# A minibinder against an Okeania aspartyl protease

Let's begin with the starting design, an 87-residue minibinder that laid a short strand alongside its target, an aspartyl protease from an unclassified Okeania, or possibly one domain of it.

Target: MQLVNKNSMGKITTSLVITNRIDQANASQGLISAEEVRSIALKDVLVDTGATTLCLPPEAIAQLGLEILKEVDVITATGLSKARIFQDAKISLLGREGTFECLELPGGRDALLGVLPLEALGIELDLQNQQLKVLPTSSNQTYLTIL

Starting binder: SRRRRRRRRRRLERLRERLEREREELVEEVQEEAEELGAPPSIFAVDSPDPDDEDAIEEYRERFREAIEAMKERLEEYREEERERQQ

In silico complex, binder last:
Amino acid sequence: MQLVNKNSMGKITTSLVITNRIDQANASQGLISAEEVRSIALKDVLVDTGATTLCLPPEAIAQLGLEILKEVDVITATGLSKARIFQDAKISLLGREGTFECLELPGGRDALLGVLPLEALGIELDLQNQQLKVLPTSSNQTYLTIL
Amino acid sequence: SRRRRRRRRRRLERLRERLEREREELVEEVQEEAEELGAPPSIFAVDSPDPDDEDAIEEYRERFREAIEAMKERLEEYREEERERQQ
């Protein structure tokens, strides 16, 4: 059972290492040094099944040097607004890795880890115990979404 | 023909106006309930439609409604959790 931080208000948080996947590819091909690969470690990333995607504050996106993919409409408790989607955020969580798009949050907010990355990594949310569970590797090691 | 293009343009303008009104009503509904419950933020992203493509606007309306329904389901789940926390 992987340990995650629990908040008194029923929140589930986790630590997350995020890396610019394009930098990794460039480094592996010798185009940049390993030290030039941009990566950050975030604490207290909120695991939020009310969000679809990985969501990062602008400061994190800027440190990672992620490139914009598109602009989207965003629906939140404060209403409808526009936001940018960035690409090539590689995350590592509970021994699993994947690369995802991420939604830019307004400044000053904590990062959010939404449903799609959790499903893709084979990580389940255990709300009764307010923790994350890694799905057994002995059955479905690849998490597939039916389209 | 010019007549057909003008008719299409007017239909497109009406569709955009209806979309804007519908979005505001749906968001307001969810916003009021979320604020009342003190629920944690929910974030749903929907691709913006090409404003000149009627099919894209209709697809957007469908996806927007689906997002609103998902937010309502989240609020109902939160309400049940609050009820259980009471005892």

On that strand, binder F44 and V46 made backbone hydrogen bonds with target I75 and D73. The binder's first helix lay against target residues 77 to 80, while its second covered I75. Salt bridges joined binder R23 to target D73, and binder D47 to target K70.

Every structure and outcome here was computed, and none was measured. Each variant was compared with the baseline, the best design up to that point.

## 1. Positions 44 and 82

We start with F to V at position 44 and E to M at position 82. F44 rested on target G50, while E82, in the second helix, had no lasting contact. Together they gave a predicted tighter binder, which became the baseline.

V44 left G50 but kept the backbone bond to target I75, and binder F64 and I68 gained contacts with target L80 and I75. Valine suits strands and may have let the helix settle closer, though neither substitution was tested alone.

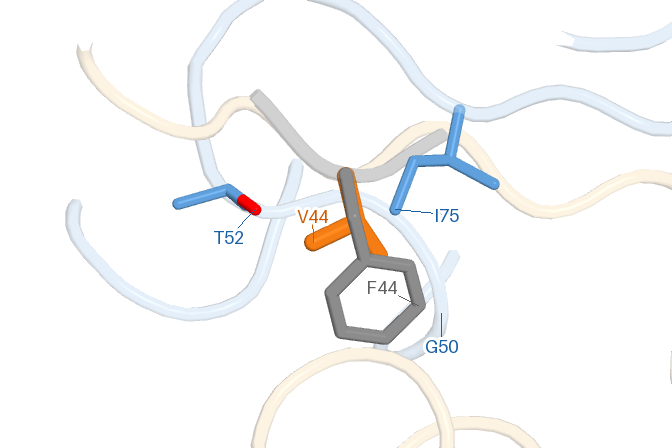
F to V at position 44 near target G50, T52 and I75, with the old side chain gray, the new one orange and target residues blue. In every panel, a dashed line is a polar contact in that particular model; the text goes by what most predictions agree on, which may be fewer bonds.

## 2. Positions 68 and 84

Next came I to V at position 68 and E to L at position 84, both in the second helix. I68 leaned on target I75, and E84 grazed target Q128. The outcome was no real change in predicted binding, so the baseline stayed.

V68 scarcely reached I75, and L84 found no regular partner. Apparently neither original contact mattered much.

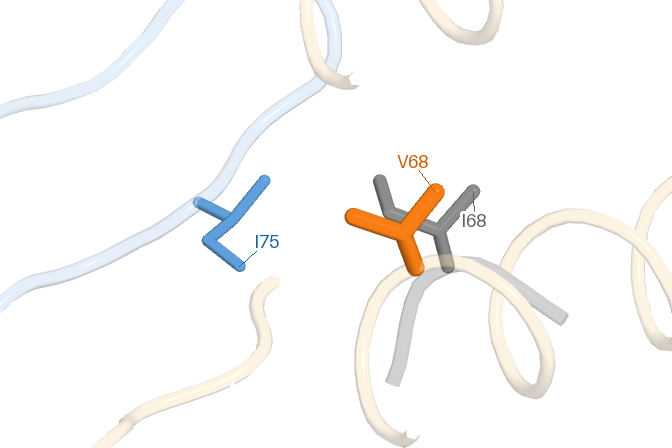
I to V at position 68, beside target I75.

## 3. Positions 42 and 44

This variant combined S to N at position 42 with V to L at position 44. The loop residue S42 touched target G50, and V44 bonded to the backbone of target I75. Predicted affinity fell.

Both interactions survived, but binder I68 lost target I75 and binder R74 lost G50. The longer leucine may have displaced the second helix, although the asparagine could share the blame.

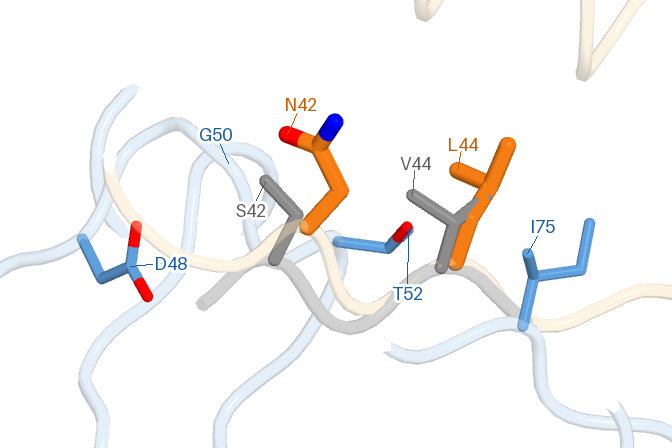
V to L at position 44 and S to N at position 42, with target D48, G50, T52 and I75.

## 4. Position 85

Near the binder's end, R85 donated a hydrogen bond to the backbone of target L127. Introduce R to Q at position 85, and what you got was no shift in predicted binding. The baseline stood.

Q85 settled against target M9 instead, suggesting that this peripheral hydrogen bond was replaceable.

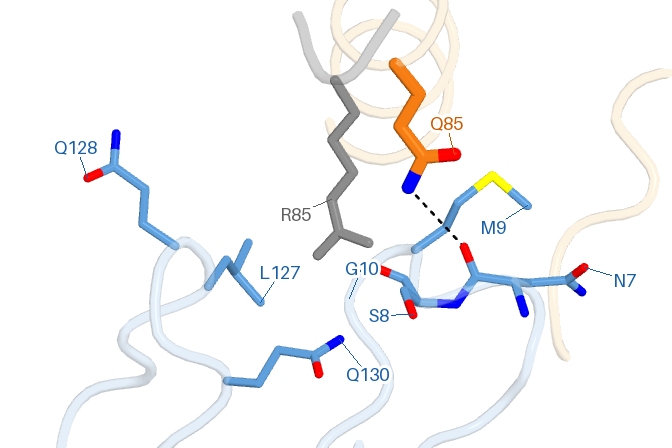
R to Q at position 85, with target M9, L127 and their neighbors.

## 5. Positions 45 and 84

Here we had A to G at position 45 and E to M at position 84. On the strand, A45 touched target V72 and hydrogen-bonded through its backbone to target T52, while E84 brushed target Q128. The pair compromised predicted affinity.

G45 only skimmed target V72, D73 and V74, and M84 held no contact. Binder I43 and R74 also lost target T76 and G50, respectively. Glycine was the likelier cause, since it removes a methyl group and makes a strand more flexible.

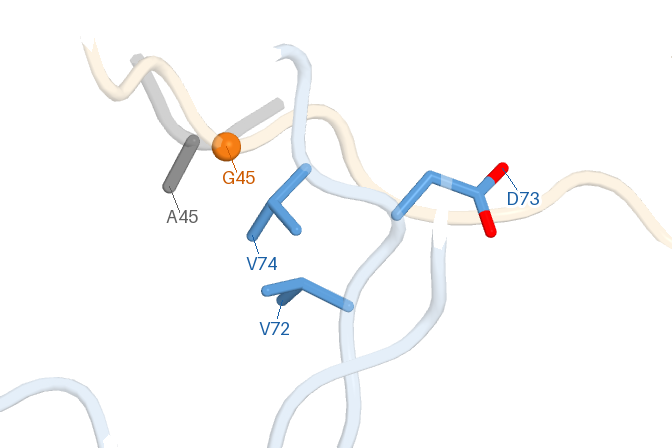
A to G at position 45, facing target V72, D73 and V74.

## 6. Position 43

Now consider I to Y at position 43, just before the strand. I43 made backbone bonds with target G50 and T52, and its side chain met target T76 and L112. The result was a predicted looser binder.

Y43 kept all that, reached target V74, L105 and R109, and hydrogen-bonded to R109. These added contacts don't explain the loss, though the ring may have been a strained fit.

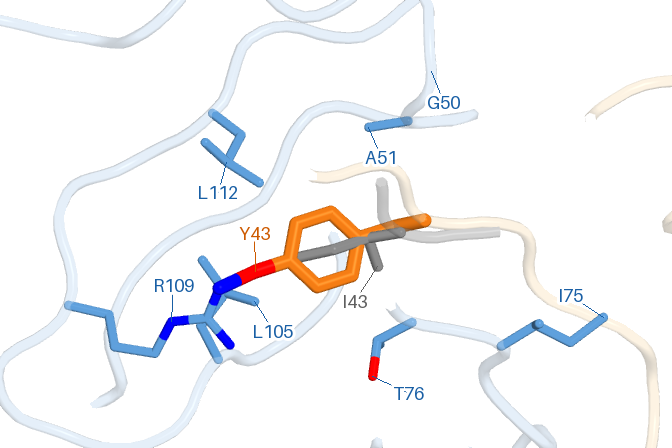
I to Y at position 43, among target T76, L105, R109 and L112.

## 7. Positions 44 and 85

This variant paired V to S at position 44 with R to Y at position 85. The old residues hydrogen-bonded to the backbones of target I75 and L127, respectively. Modelled binding showed no real change, and the baseline remained.

S44 preserved its backbone bond, Y85 lay against target M9, and binder I43 lost target T76. Position 44 seemed to need no large side chain.

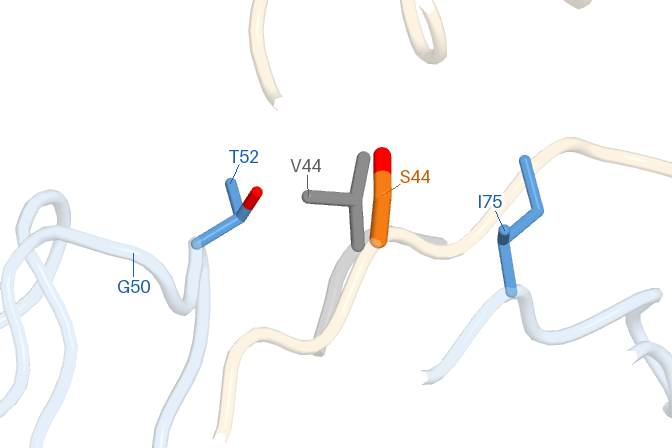
V to S at position 44, near target G50, T52 and I75.

## 8. Position 45

Take A to P at position 45, where alanine touched target V72 and made a backbone hydrogen bond to target T52. Predicted affinity rose, and this became the baseline.

Proline cannot donate a backbone hydrogen bond, but its ring nestled against both T52 and V72. Binder V46 gained target I75 and binder R85 pressed against target L127, while binder I43 and R74 lost target T76 and G50. Proline probably filled space and stiffened the strand, consistent with the weaker glycine variant.

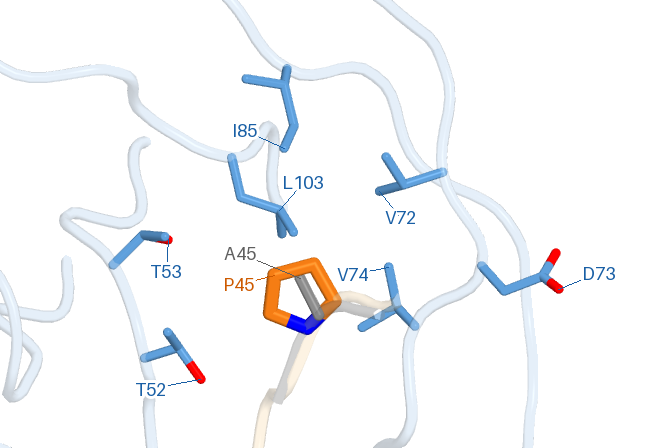
A to P at position 45, with target T52, V72 and surrounding residues.

## 9. Position 74

In the second helix, R74 now lay against target V115. With R to K at position 74, what you got was a decline in predicted binding.

K74 only brushed target T49 and V115, and binder R85 lost its packing against target L127. The charge was unchanged, so arginine's reach and broad, flat tip probably mattered.

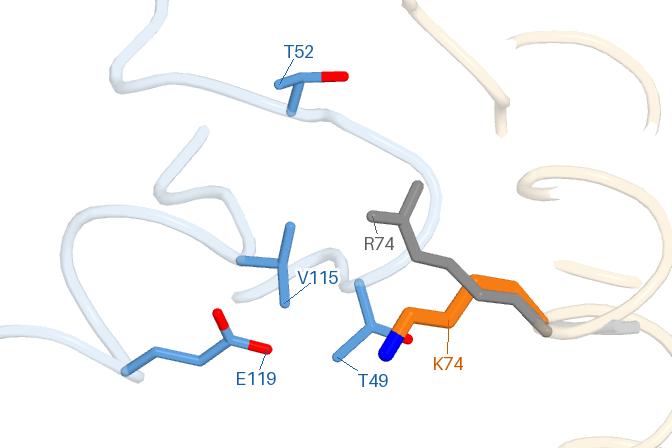
R to K at position 74, near target T49, T52, V115 and E119.

## 10. Position 44

Back on the strand came V to Y at position 44, where valine bonded to the backbone of target I75. The substitution compromised predicted affinity.

Y44 kept that bond and added no contact, while binder R85 slipped from target L127. The ring likely brought bulk with nothing in return.

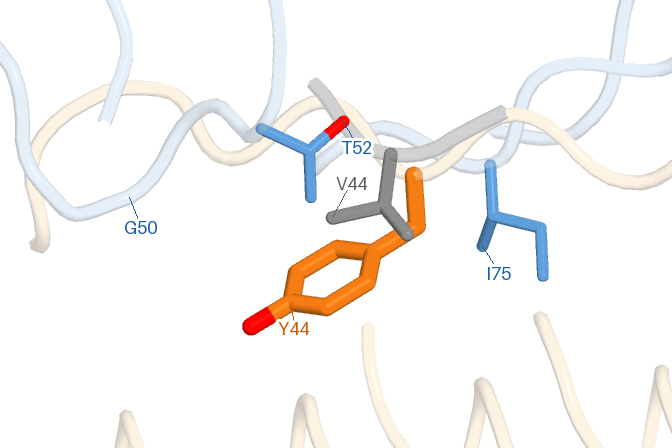
V to Y at position 44, beside target G50, T52 and I75.

## 11. Positions 31 and 44

Here Q to V at position 31 accompanied V to Y at position 44. Q31, in the first helix, hydrogen-bonded to the backbones of target T76 and A77 and touched A77, while V44 paired with target I75. This was a predicted looser binder than the baseline.

V31 touched target A77 and T78, but its side chain could form no hydrogen bonds. Y44 stayed paired, and binder S42 gained target G50, yet binder P45, V46 and E81 lost target V72, I75 and L127, respectively. Since tyrosine alone was unfavorable, we cannot isolate the effect at position 31.

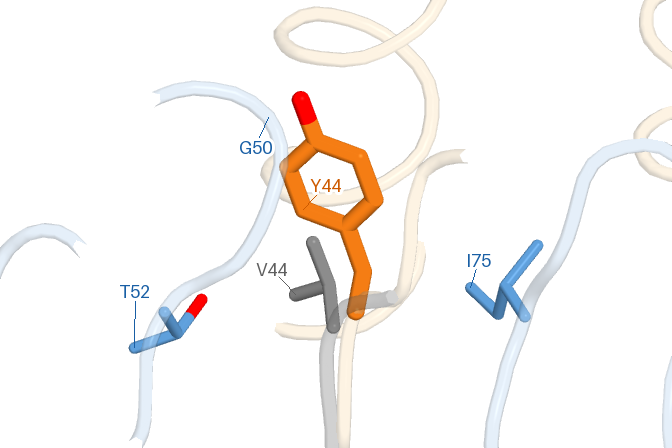
V to Y at position 44 in the paired variant, with target G50, T52 and I75.

## 12. Positions 23 and 35

In the first helix, we had R to Q at position 23 and E to S at position 35. R23 formed a salt bridge with target D73 and touched target L80, while E35 had no persistent partner. The outcome was essentially unchanged predicted binding, leaving the baseline in place.

Q23 retained only L80, and S35 stayed unengaged. The salt bridge appeared dispensable, perhaps because water competed for those charges.

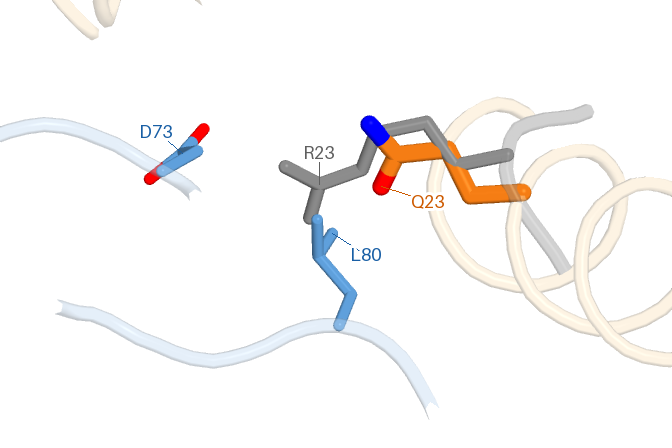
R to Q at position 23, with target D73 and L80.

## 13. Positions 43 and 48

Flanking the strand were I to Q at position 43 and S to L at position 48. I43 bonded to the backbones of target G50 and T52 and touched target A51 and L112, while S48 hydrogen-bonded to target D73. Predicted affinity increased, making this the baseline.

Q43 kept those contacts and added target L105. L48 traded hydrogen bonds for packing along target E71, V72 and D73. Binder S42 gained target T76, and binder Y60 stopped packing against D73. Flexible glutamine may have fitted where tyrosine had not, and leucine probably buried more surface, but their contributions cannot be separated.

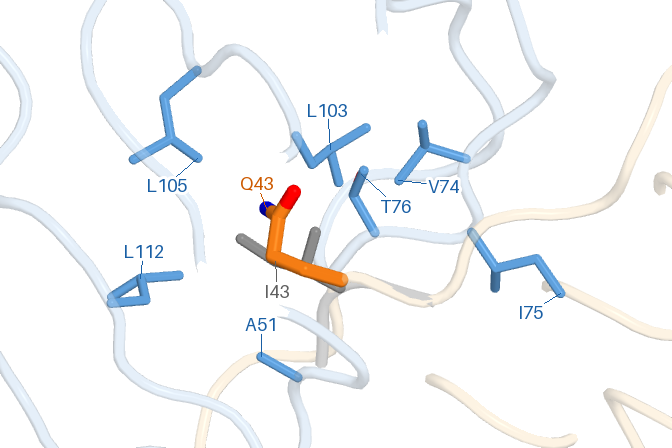
I to Q at position 43, among target A51, L105, L112 and their neighbors.

## 14. Position 71

M71, in the second helix, rested on target I75. Introducing M to F at position 71 gave a decline in predicted binding.

F71 spread across target I75, T76 and A77. Binder Q31 shifted from A77 to target T78 and G79, and binder S42 lost T76. The rigid ring may have crowded a loop that methionine could accommodate.

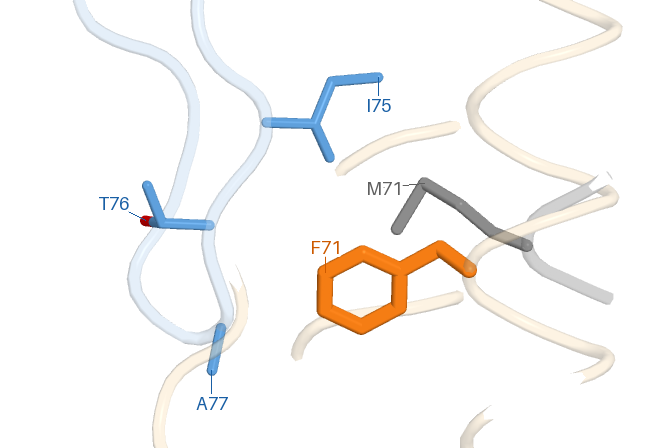
M to F at position 71, against target I75, T76 and A77.

## 15. Position 67

Nearby was A to Q at position 67, where alanine lightly touched target I75. This substitution severely compromised predicted affinity.

The complex could not be modelled with confidence, so there are no new contacts to describe. Plausibly, a long polar side chain had no room between the helix and I75.

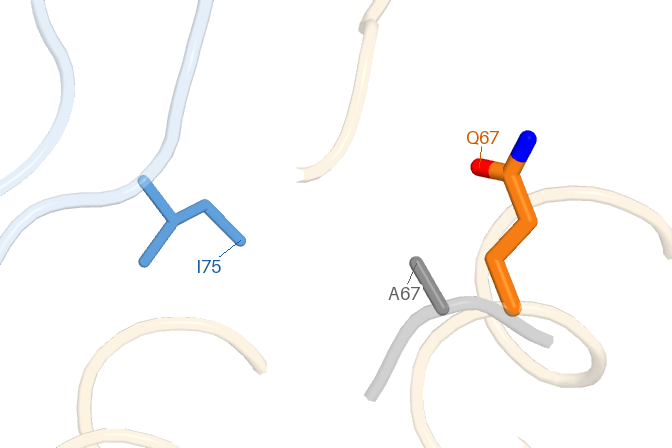
A to Q at position 67, next to target I75.

## 16. Position 44

We return to V to Y at position 44, now alongside Q43 and L48, with valine still bonded to the backbone of target I75. The result was a predicted far looser binder.

Y44 kept that bond, touched target G50 and hydrogen-bonded to its backbone. Binder A34 gained target A77, but binder Q31 moved from A77 to target T78, and binder S42 and Q43 lost target T76 and A51. The ring apparently made its contacts at its neighbors' expense.

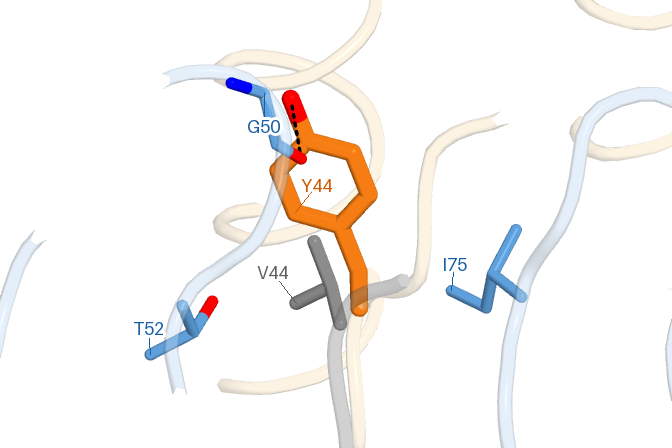
V to Y at position 44 in the Q43 and L48 background, with target G50, T52 and I75.

## What this target wanted

The best design was variant 13, carrying Q43, V44, P45, L48 and M82. It had a confidently modelled interface and far better predicted binding than the start.

Final binder: SRRRRRRRRRRLERLRERLEREREELVEEVQEEAEELGAPPSQVPVDLPDPDDEDAIEEYRERFREAIEAMKERLEEYREEMRERQQ

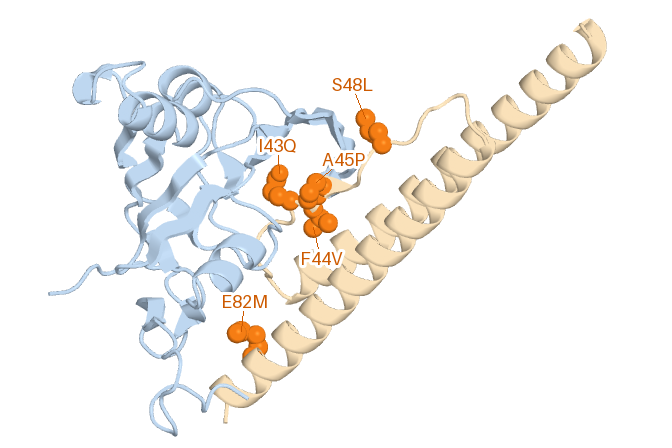
The final complex, with the target pale blue, the binder pale orange and the side chains that differ from the start as orange spheres.

So, what did the predictions favor? At the center was backbone pairing of binder positions 43, 44 and 46 with target G50, T52, I75 and D73. Along that stretch, they favored a small residue such as valine at 44, proline at 45 against target T52 and V72, and flexible glutamine at 43 together with leucine at 48.

Around target I75, the favored design kept hydrophobic side chains at binder positions 27, 46, 64, 68 and 71, with a small alanine at 67. Arginine was preferred to lysine at 74, while positions 23, 35, 84 and 85 looked tolerant.

The predictions argued against tyrosine at 43 or 44, phenylalanine at 71, probably glycine at 45, and especially glutamine at 67. Additional contacts were no guarantee of a predicted gain when a bulky side chain made them.